Student: What is the starting design, and how does it sit on its target?

Tutor: It is a 93-residue helical minibinder against an ASCH domain-containing protein from Streptomyces. All structures and binding outcomes here come from computation, and none is an experimental measurement.

Target sequence: MKALTVHQPWADAIAYGGKRTENRSWTPPAAVVGGTILIHAGKTFDAMARFLITDWDALDSWPDARGAVIATAVLTGSHRADGCCSPWGDPRGHHWQLADVQPLAEPVPCRGAQRLWAPTTATIQRIIRTAND

Starting design: SVKEEIAEVEAEIAKLAREHIETAIEGGLDEELAEFQAMIRAGIDSDESFSNAIGVFKPAGSPAARRLVELAKQLRELFRKLKRLQEELARLQ

In silico complex, binder last:
Amino acid sequence: MKALTVHQPWADAIAYGGKRTENRSWTPPAAVVGGTILIHAGKTFDAMARFLITDWDALDSWPDARGAVIATAVLTGSHRADGCCSPWGDPRGHHWQLADVQPLAEPVPCRGAQRLWAPTTATIQRIIRTAND
Amino acid sequence: SVKEEIAEVEAEIAKLAREHIETAIEGGLDEELAEFQAMIRAGIDSDESFSNAIGVFKPAGSPAARRLVELAKQLRELFRKLKRLQEELARLQ
Repeated sequence: MKALTVHQPWADAIAYGGKRTENRSWTPPAAVVGGTILIHAGKTFDAMARFLITDWDALDSWPDARGAVIATAVLTGSHRADGCCSPWGDPRGHHWQLADVQPLAEPVPCRGAQRLWAPTTATIQRIIRTAND
Repeated sequence: SVKEEIAEVEAEIAKLAREHIETAIEGGLDEELAEFQAMIRAGIDSDESFSNAIGVFKPAGSPAARRLVELAKQLRELFRKLKRLQEELARLQ
């Protein structure tokens, strides 16, 4: 099971805000498409999101967890950006499509890594337990 | 400390970003705001691309449009400062 590290508040936007398009300069490996991925909230907050998320009540209500897995999602596919997937999709790069987003009952702390990365077996087991609670 | 400075800059960015959006909406410039946001999503990587982005507000010529240009310039300076502070913090860790 692979994880994807996402800057805040975009990780919370996925978990709680209805964001189903993630922007990347690279396409996902075919082996991951159709499977579950872990949404890992990184340590960084993207201040540019203050310009781009206009629902301030929602933004201010989100937990802002850092350095933790906060949700699971199904990666259904990707496509090249073509002025699509408003409001979450960037005009360039690749749009990763997410479905079946399930916030965890509580964040599971762990370090992130670049691209798609594999958490330890112990961390994955904790995530699965938290997802079932 | 560097962490305290980052928090202060982030708070000021949030305050000015809220004012920027509210000023655009109240001034009837929501279509221009959407175009500006699309240009930000496409990337602002030079003084020229920034000048082009704020230029979307200039045809209106209103006090709101002038305020939006002023706020965008202030926000750009804050984002540059934030980047320097974040790089400094990374060196300390």

Binder helices 1, 2 and 4 gather around a short target helix carrying Ala47, Met48, Arg50, Phe51 and Leu52. The binder's Ile21, Leu75 and Phe79 all touch target Phe51, and its Gln37 hydrogen-bonds to that residue's backbone. Binder Arg41 and Ala42 reach a target loop at Pro87 and Arg92. Each variant is compared with the reference, meaning the best design so far.

Student: What happens with Ile21 to Met, in binder helix 1?

Tutor: It is predicted to be strongly beneficial, and becomes the reference. Isoleucine lies against target Phe51 and Thr54, whereas the longer, more flexible methionine meets Phe51 and Trp56, perhaps fitting better between the two rings. Elsewhere, binder Phe50 gains contact with target Met48, and binder Glu10 forms a salt bridge with target Arg66 while approaching the like-charged Asp64. The gain may therefore not be purely local.

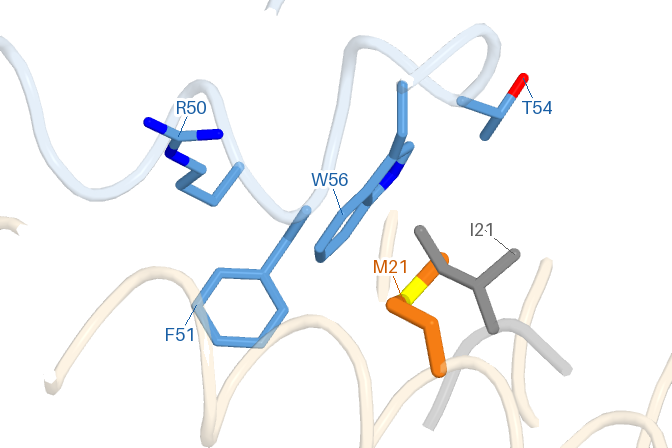
Ile21 to Met near target Arg50, Phe51, Thr54 and Trp56, with the old side chain gray, the new one orange and target residues blue. Each close-up shows one of several predicted models, with close polar atoms joined by dashes; only those that persist from model to model count as bonds in the text.

Student: What about the binder's Glu10 to Gln, in the same helix?

Tutor: That scores far below the reference. Glutamine has nearly the shape of glutamate but no charge for the salt bridge with target Arg66. The variant has no reliable predicted pose, so the importance of that charge is only an inference.

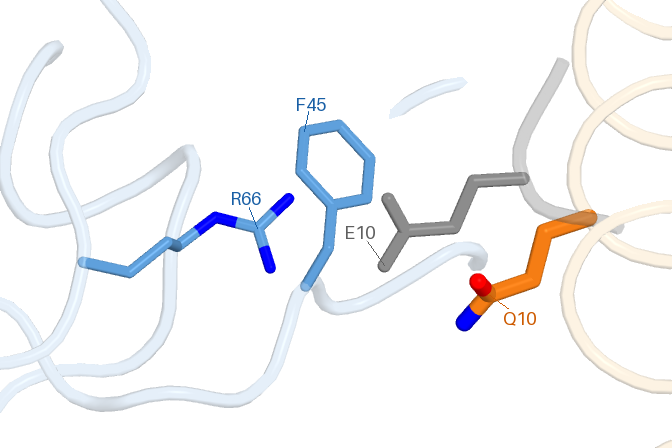
Glu10 to Gln, with target Phe45 and Arg66.

Student: And His20 to Phe, also in binder helix 1?

Tutor: This variant scores above the reference and replaces it. Both rings rest against target Phe51, but phenylalanine is less polar, which plausibly makes it a better neighbour for a hydrophobic ring.

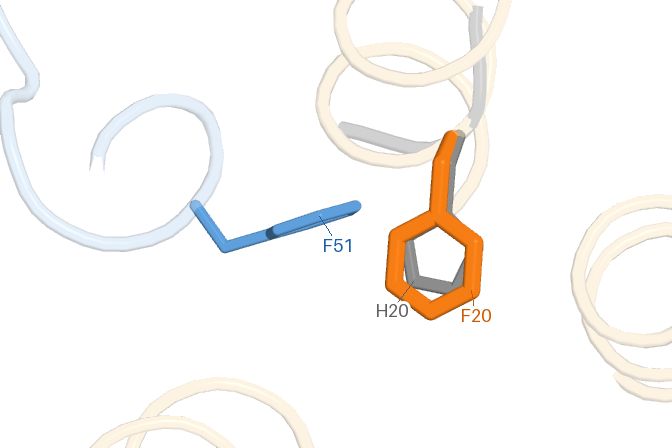
His20 to Phe, beside target Phe51.

Student: How do Phe36 to Tyr and Gln37 to Trp fare together in binder helix 2?

Tutor: The pair is predicted to be strongly deleterious. In the reference, Phe36 touches target Phe51, while Gln37 hydrogen-bonds to the Phe51 backbone and leans on Leu52. The variant has no dependable placement, so its contacts cannot be read. Crowding or loss of the glutamine's hydrogen bond could be responsible, and the substitutions cannot be judged separately.

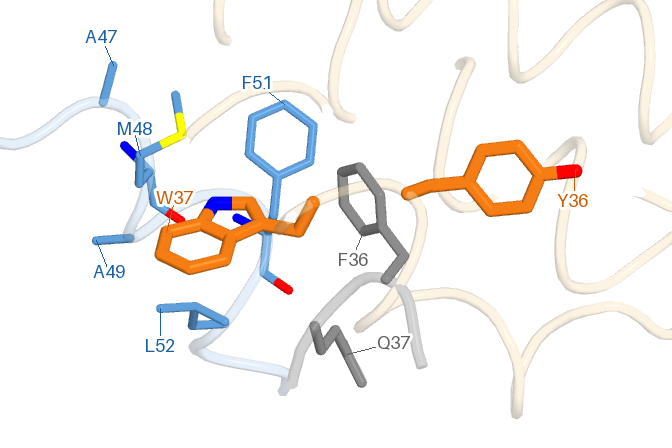
Gln37 to Trp and Phe36 to Tyr, laid onto the earlier design's pose near target Met48, Phe51 and Leu52.

Student: What of Ala14 to Lys in binder helix 1, with Ser46 to Gly in helix 3?

Tutor: Together they are predicted to be neutral, so the reference stays. Lysine keeps alanine's contact with target Arg50 and adds a salt bridge to target Asp60, while glycine gives up serine's contact with target Met48. The effects may cancel, or both may be small.

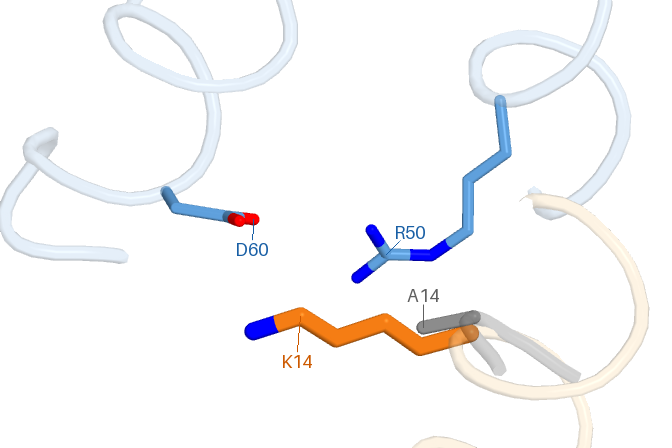
Ala14 to Lys, with target Arg50 and Asp60.

Student: Suppose Arg18 in binder helix 1 goes to Leu, and the terminal Gln93 to Trp?

Tutor: That scores about level with the reference. Leucine still lies against target Trp56 but lacks arginine's salt bridge to target Asp60. Tryptophan trades a hydrogen bond to target Lys43 for packing against it, and keeps a backbone hydrogen bond to target Arg111. Neither lost polar contact seems essential in this combination.

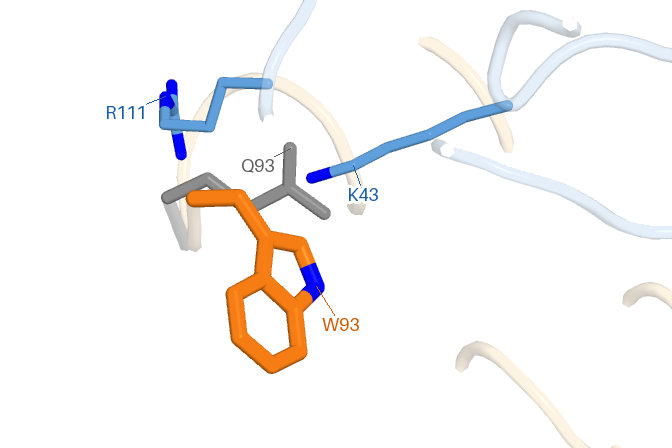
Gln93 to Trp, with target Lys43 and Arg111.

Student: What do Ala14 to Trp and Arg41 to Lys do, in binder helices 1 and 2?

Tutor: They score far below the reference. Alanine touches only target Arg50, whereas tryptophan also reaches Phe45, Ala47, Ala49 and Leu59 and hydrogen-bonds to Asp60. Lys41 retains contact with target Leu52 and the Pro87 backbone, but loses the salt bridge to Asp90. Binder Arg18 also comes close to target Arg50, pairing like charges. The bulky ring may disturb the fit, though neither substitution is isolated. More contacts evidently need not mean stronger predicted binding.

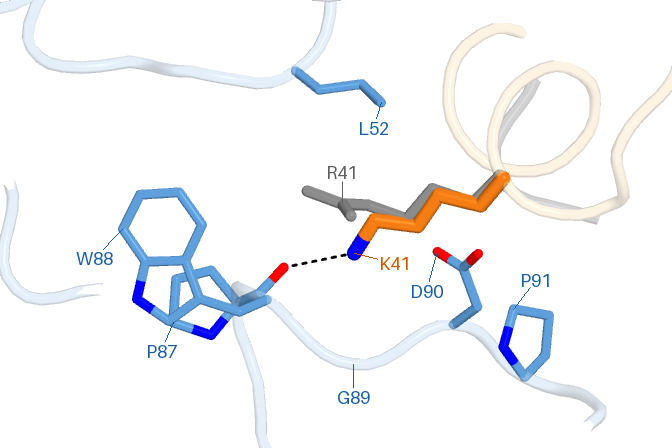
Arg41 to Lys, with target Leu52 and the loop from Pro87 to Pro91.

Student: And Leu75 to Val, in binder helix 4?

Tutor: It is predicted to be neutral. The shorter valine still touches target Phe51, suggesting some latitude in the size of this hydrophobic side chain.

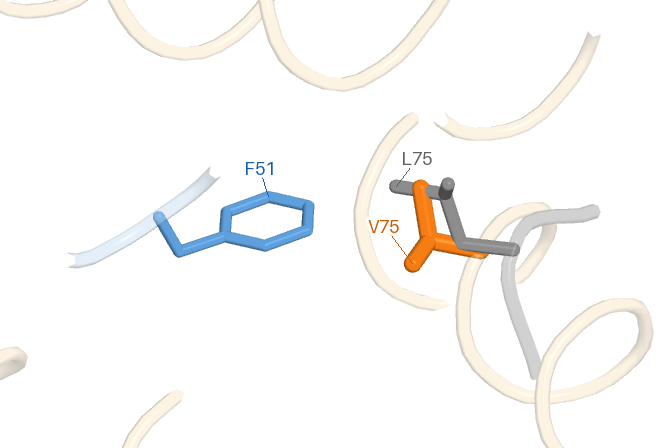
Leu75 to Val, beside target Phe51.

Student: What happens when binder Glu10 goes to Asn?

Tutor: The substitution is predicted to be strongly deleterious. Glutamate pairs with target Arg66, but the shorter, uncharged asparagine holds no lasting contact with the target. As with glutamine, relief from the nearby negative charge of target Asp64 apparently does not repay the lost salt bridge.

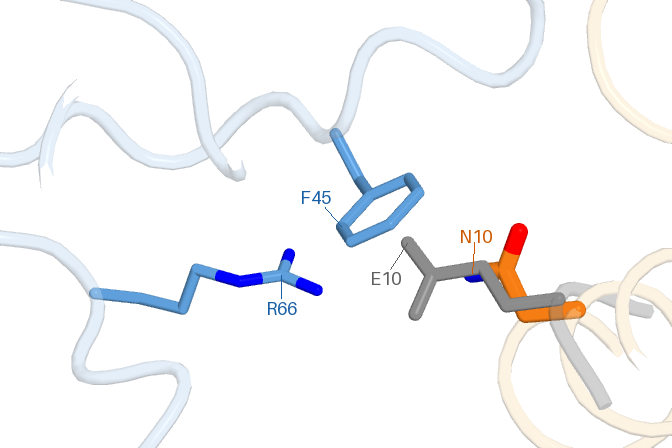
Glu10 to Asn, with target Phe45 and Arg66.

Student: How about Gln86 to Lys, in binder helix 4?

Tutor: It scores below the reference. Glutamine only grazes target Thr44 and Phe45, while lysine hydrogen-bonds to the Phe45 backbone. That looks like a gain, so the contacts do not explain the decline.

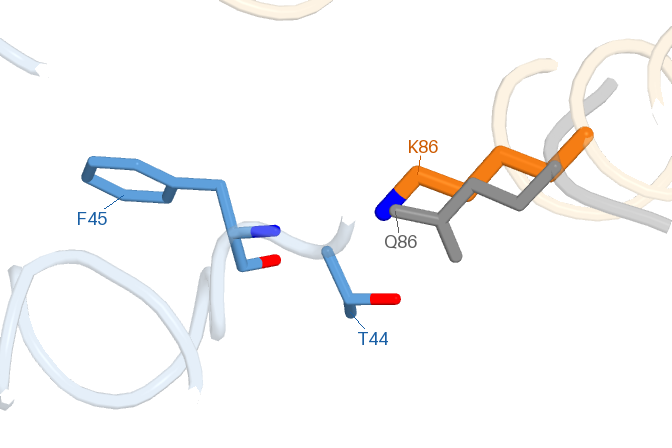
Gln86 to Lys, with target Thr44 and Phe45.

Student: What about the binder's Glu10 to Thr, combined with Ser46 to Gln?

Tutor: The combination is predicted to be deleterious. Threonine loses the bridge to target Arg66 and finds no stable partner. Glutamine touches target Met48 as serine does, and binder Ile40 gains contact with target Phe51. The missing charge fits the earlier results at position 10, although Gln46 may contribute.

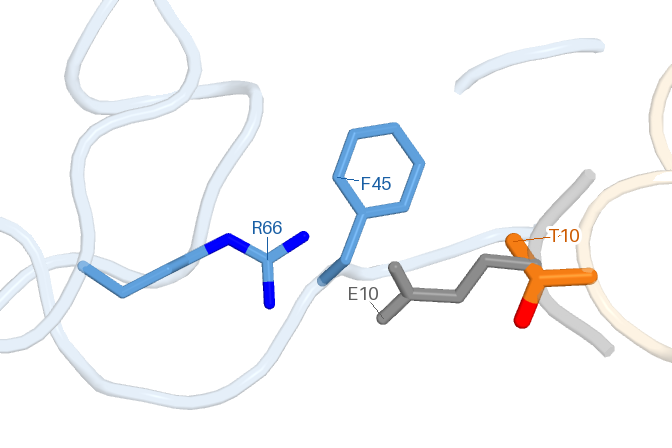
Glu10 to Thr, with target Phe45 and Arg66.

Student: And Ala42 to Tyr in binder helix 2, with Phe50 to Gln in helix 3?

Tutor: This variant scores far below the reference. Tyrosine rests on target Pro91 and Arg92, but alanine's backbone hydrogen bond to Arg92 is gone. Binder Phe50 covers target Met48 and Phe51, whereas glutamine only brushes Met48. Binder Ile40 again picks up target Phe51, but the lost hydrophobic cover, the lost hydrogen bond or both may outweigh that.

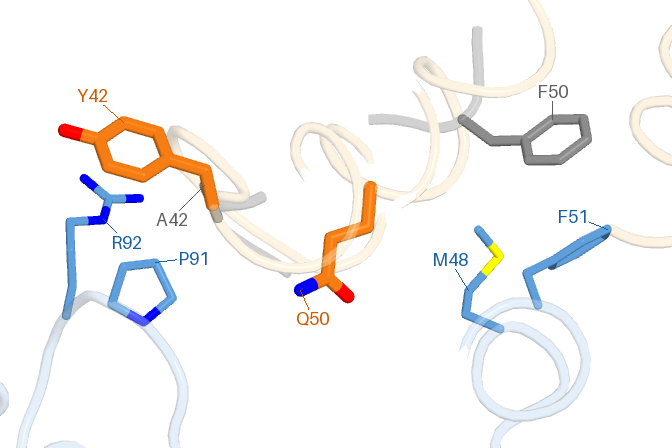
Ala42 to Tyr and Phe50 to Gln, with target Met48, Phe51, Pro91 and Arg92.

Student: What does Glu35 to Lys do in binder helix 2?

Tutor: It is predicted to be neutral. Neither side chain engages the target consistently, which probably explains why reversing the charge matters so little.

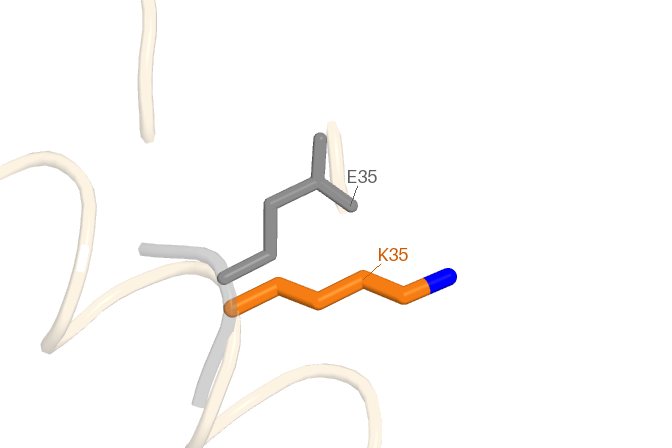
Glu35 to Lys, with no target residue close enough to draw.

Student: And binder Glu10 to Ile?

Tutor: That scores below the reference. Isoleucine exchanges the salt bridge with target Arg66 for packing on target Phe45, and binder Arg41 gains packing against target Asp90. The hydrophobic contact may compensate in part, since the fall is smaller than with glutamine or asparagine, but glutamate still comes out ahead.

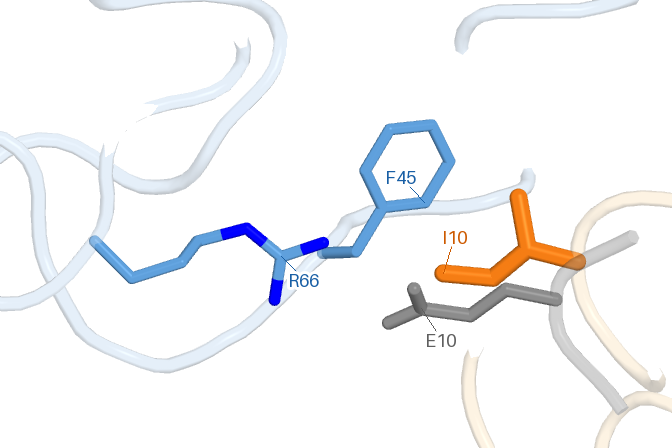
Glu10 to Ile, with target Phe45 and Arg66.

Student: What about Met21 to Ile together with Ile25 to Arg, in binder helix 1?

Tutor: The pair is predicted to be beneficial and becomes the reference. Ile21 keeps methionine's contacts with target Phe51 and Trp56 and adds Thr54. Ile25 has no regular target partner, but the long, polar arginine hydrogen-bonds to Thr54. Binder Arg41 loses its salt bridge with target Asp90, so that bridge seems dispensable here.

Methionine scores far above isoleucine in the starting design, but this isoleucine has new neighbours, Phe20 and Arg25, and now reaches target Trp56. The preference may depend on context, or Arg25 may carry the gain; no variant separates the two.

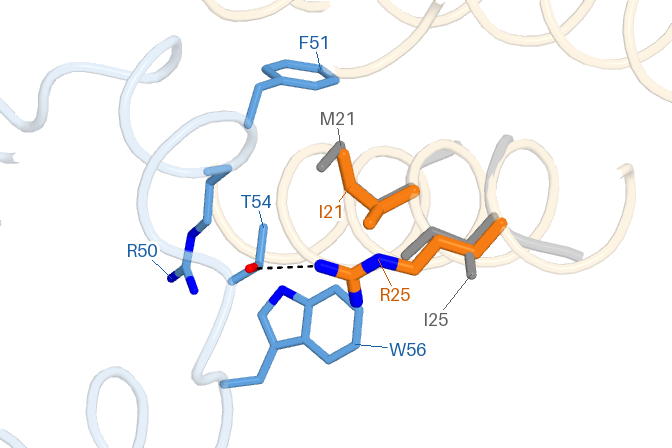
Met21 to Ile and Ile25 to Arg, with target Arg50, Phe51, Thr54 and Trp56.

Student: How does Ala60 to Arg fare, in binder helix 3?

Tutor: It scores about the same as the reference. Neither residue holds a contact with the target, so the added length and charge seem to have nothing to act on.

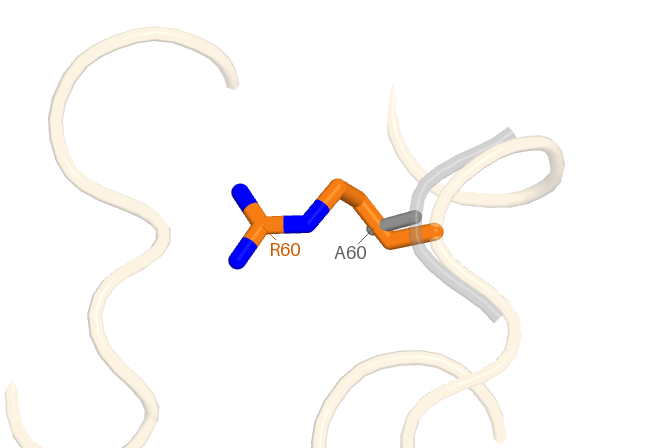
Ala60 to Arg, with no target residue within drawing range.

Student: And Lys73 to Leu, in binder helix 4?

Tutor: This is predicted to be neutral. Both side chains lack a persistent target contact. Binder Glu10 is no longer close to target Asp64, but that brings no evident benefit.

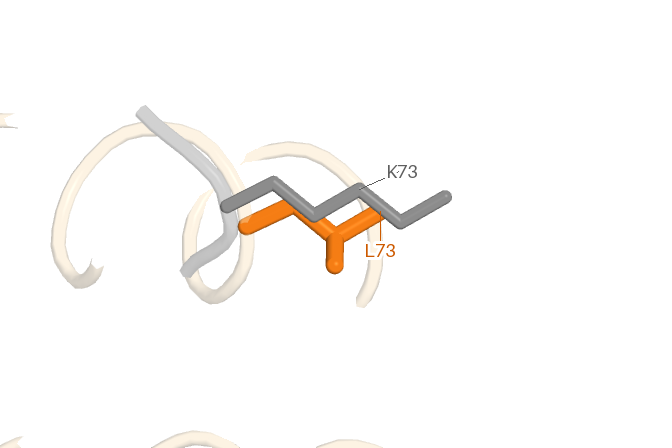
Lys73 to Leu, with no target residue near enough to show.

Student: What about the binder's Glu35 to Lys paired with Arg67 to Lys, in helices 2 and 4?

Tutor: The variant scores level with the reference, which stays. Neither position has a steady partner on the target before or after. Elsewhere, binder Glu10 touches target Phe45, binder Gln93 packs against target Lys43, and binder Arg41 regains its bridge to target Asp90, all without a net predicted gain.

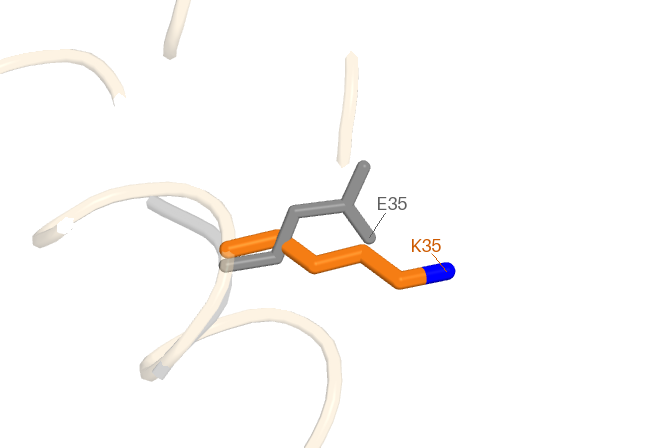
Glu35 to Lys, with no target residue close enough to appear.

Student: Which design is best overall?

Tutor: The one from Met21 to Ile with Ile25 to Arg. It scores far above the start, and its predicted interface is confident. With position 21 back to isoleucine, it differs from the start only by His20 to Phe and Ile25 to Arg.

Final design: SVKEEIAEVEAEIAKLAREFIETAREGGLDEELAEFQAMIRAGIDSDESFSNAIGVFKPAGSPAARRLVELAKQLRELFRKLKRLQEELARLQ

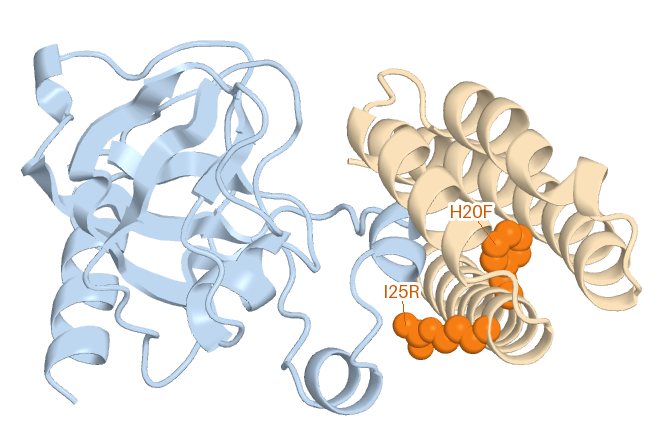
The final complex, with the target pale blue, the binder pale orange and side chains that differ from the start as orange spheres.

Student: So what does this target want from a binder?

Tutor: The predictions favor a hydrophobic cradle around target Phe51 and Met48, built from binder Phe20, Ile21, Phe36, Ile40, Phe50, Leu75 and Phe79. Position 20 prefers phenylalanine to histidine, position 75 accepts valine, and position 21 suits methionine or isoleucine in different contexts, reaching target Trp56 in both.

Around that core they favor glutamate at binder position 10, facing target Arg66, and Arg25 alongside Ile21, reaching target Thr54. The best design also keeps hydrogen bonds from binder Gln37 to the target's Phe51 backbone and from the binder's Ala42 backbone to target Arg92. Binder positions 35, 60, 67 and 73 look tolerant.

They disfavor uncharged replacements for binder Glu10 and lysine at position 86. Large aromatics at binder positions 14, 37 and 42, tyrosine at 36, lysine at 41 and glutamine at 50 also call for caution, though each appears only in a poorly scoring pair.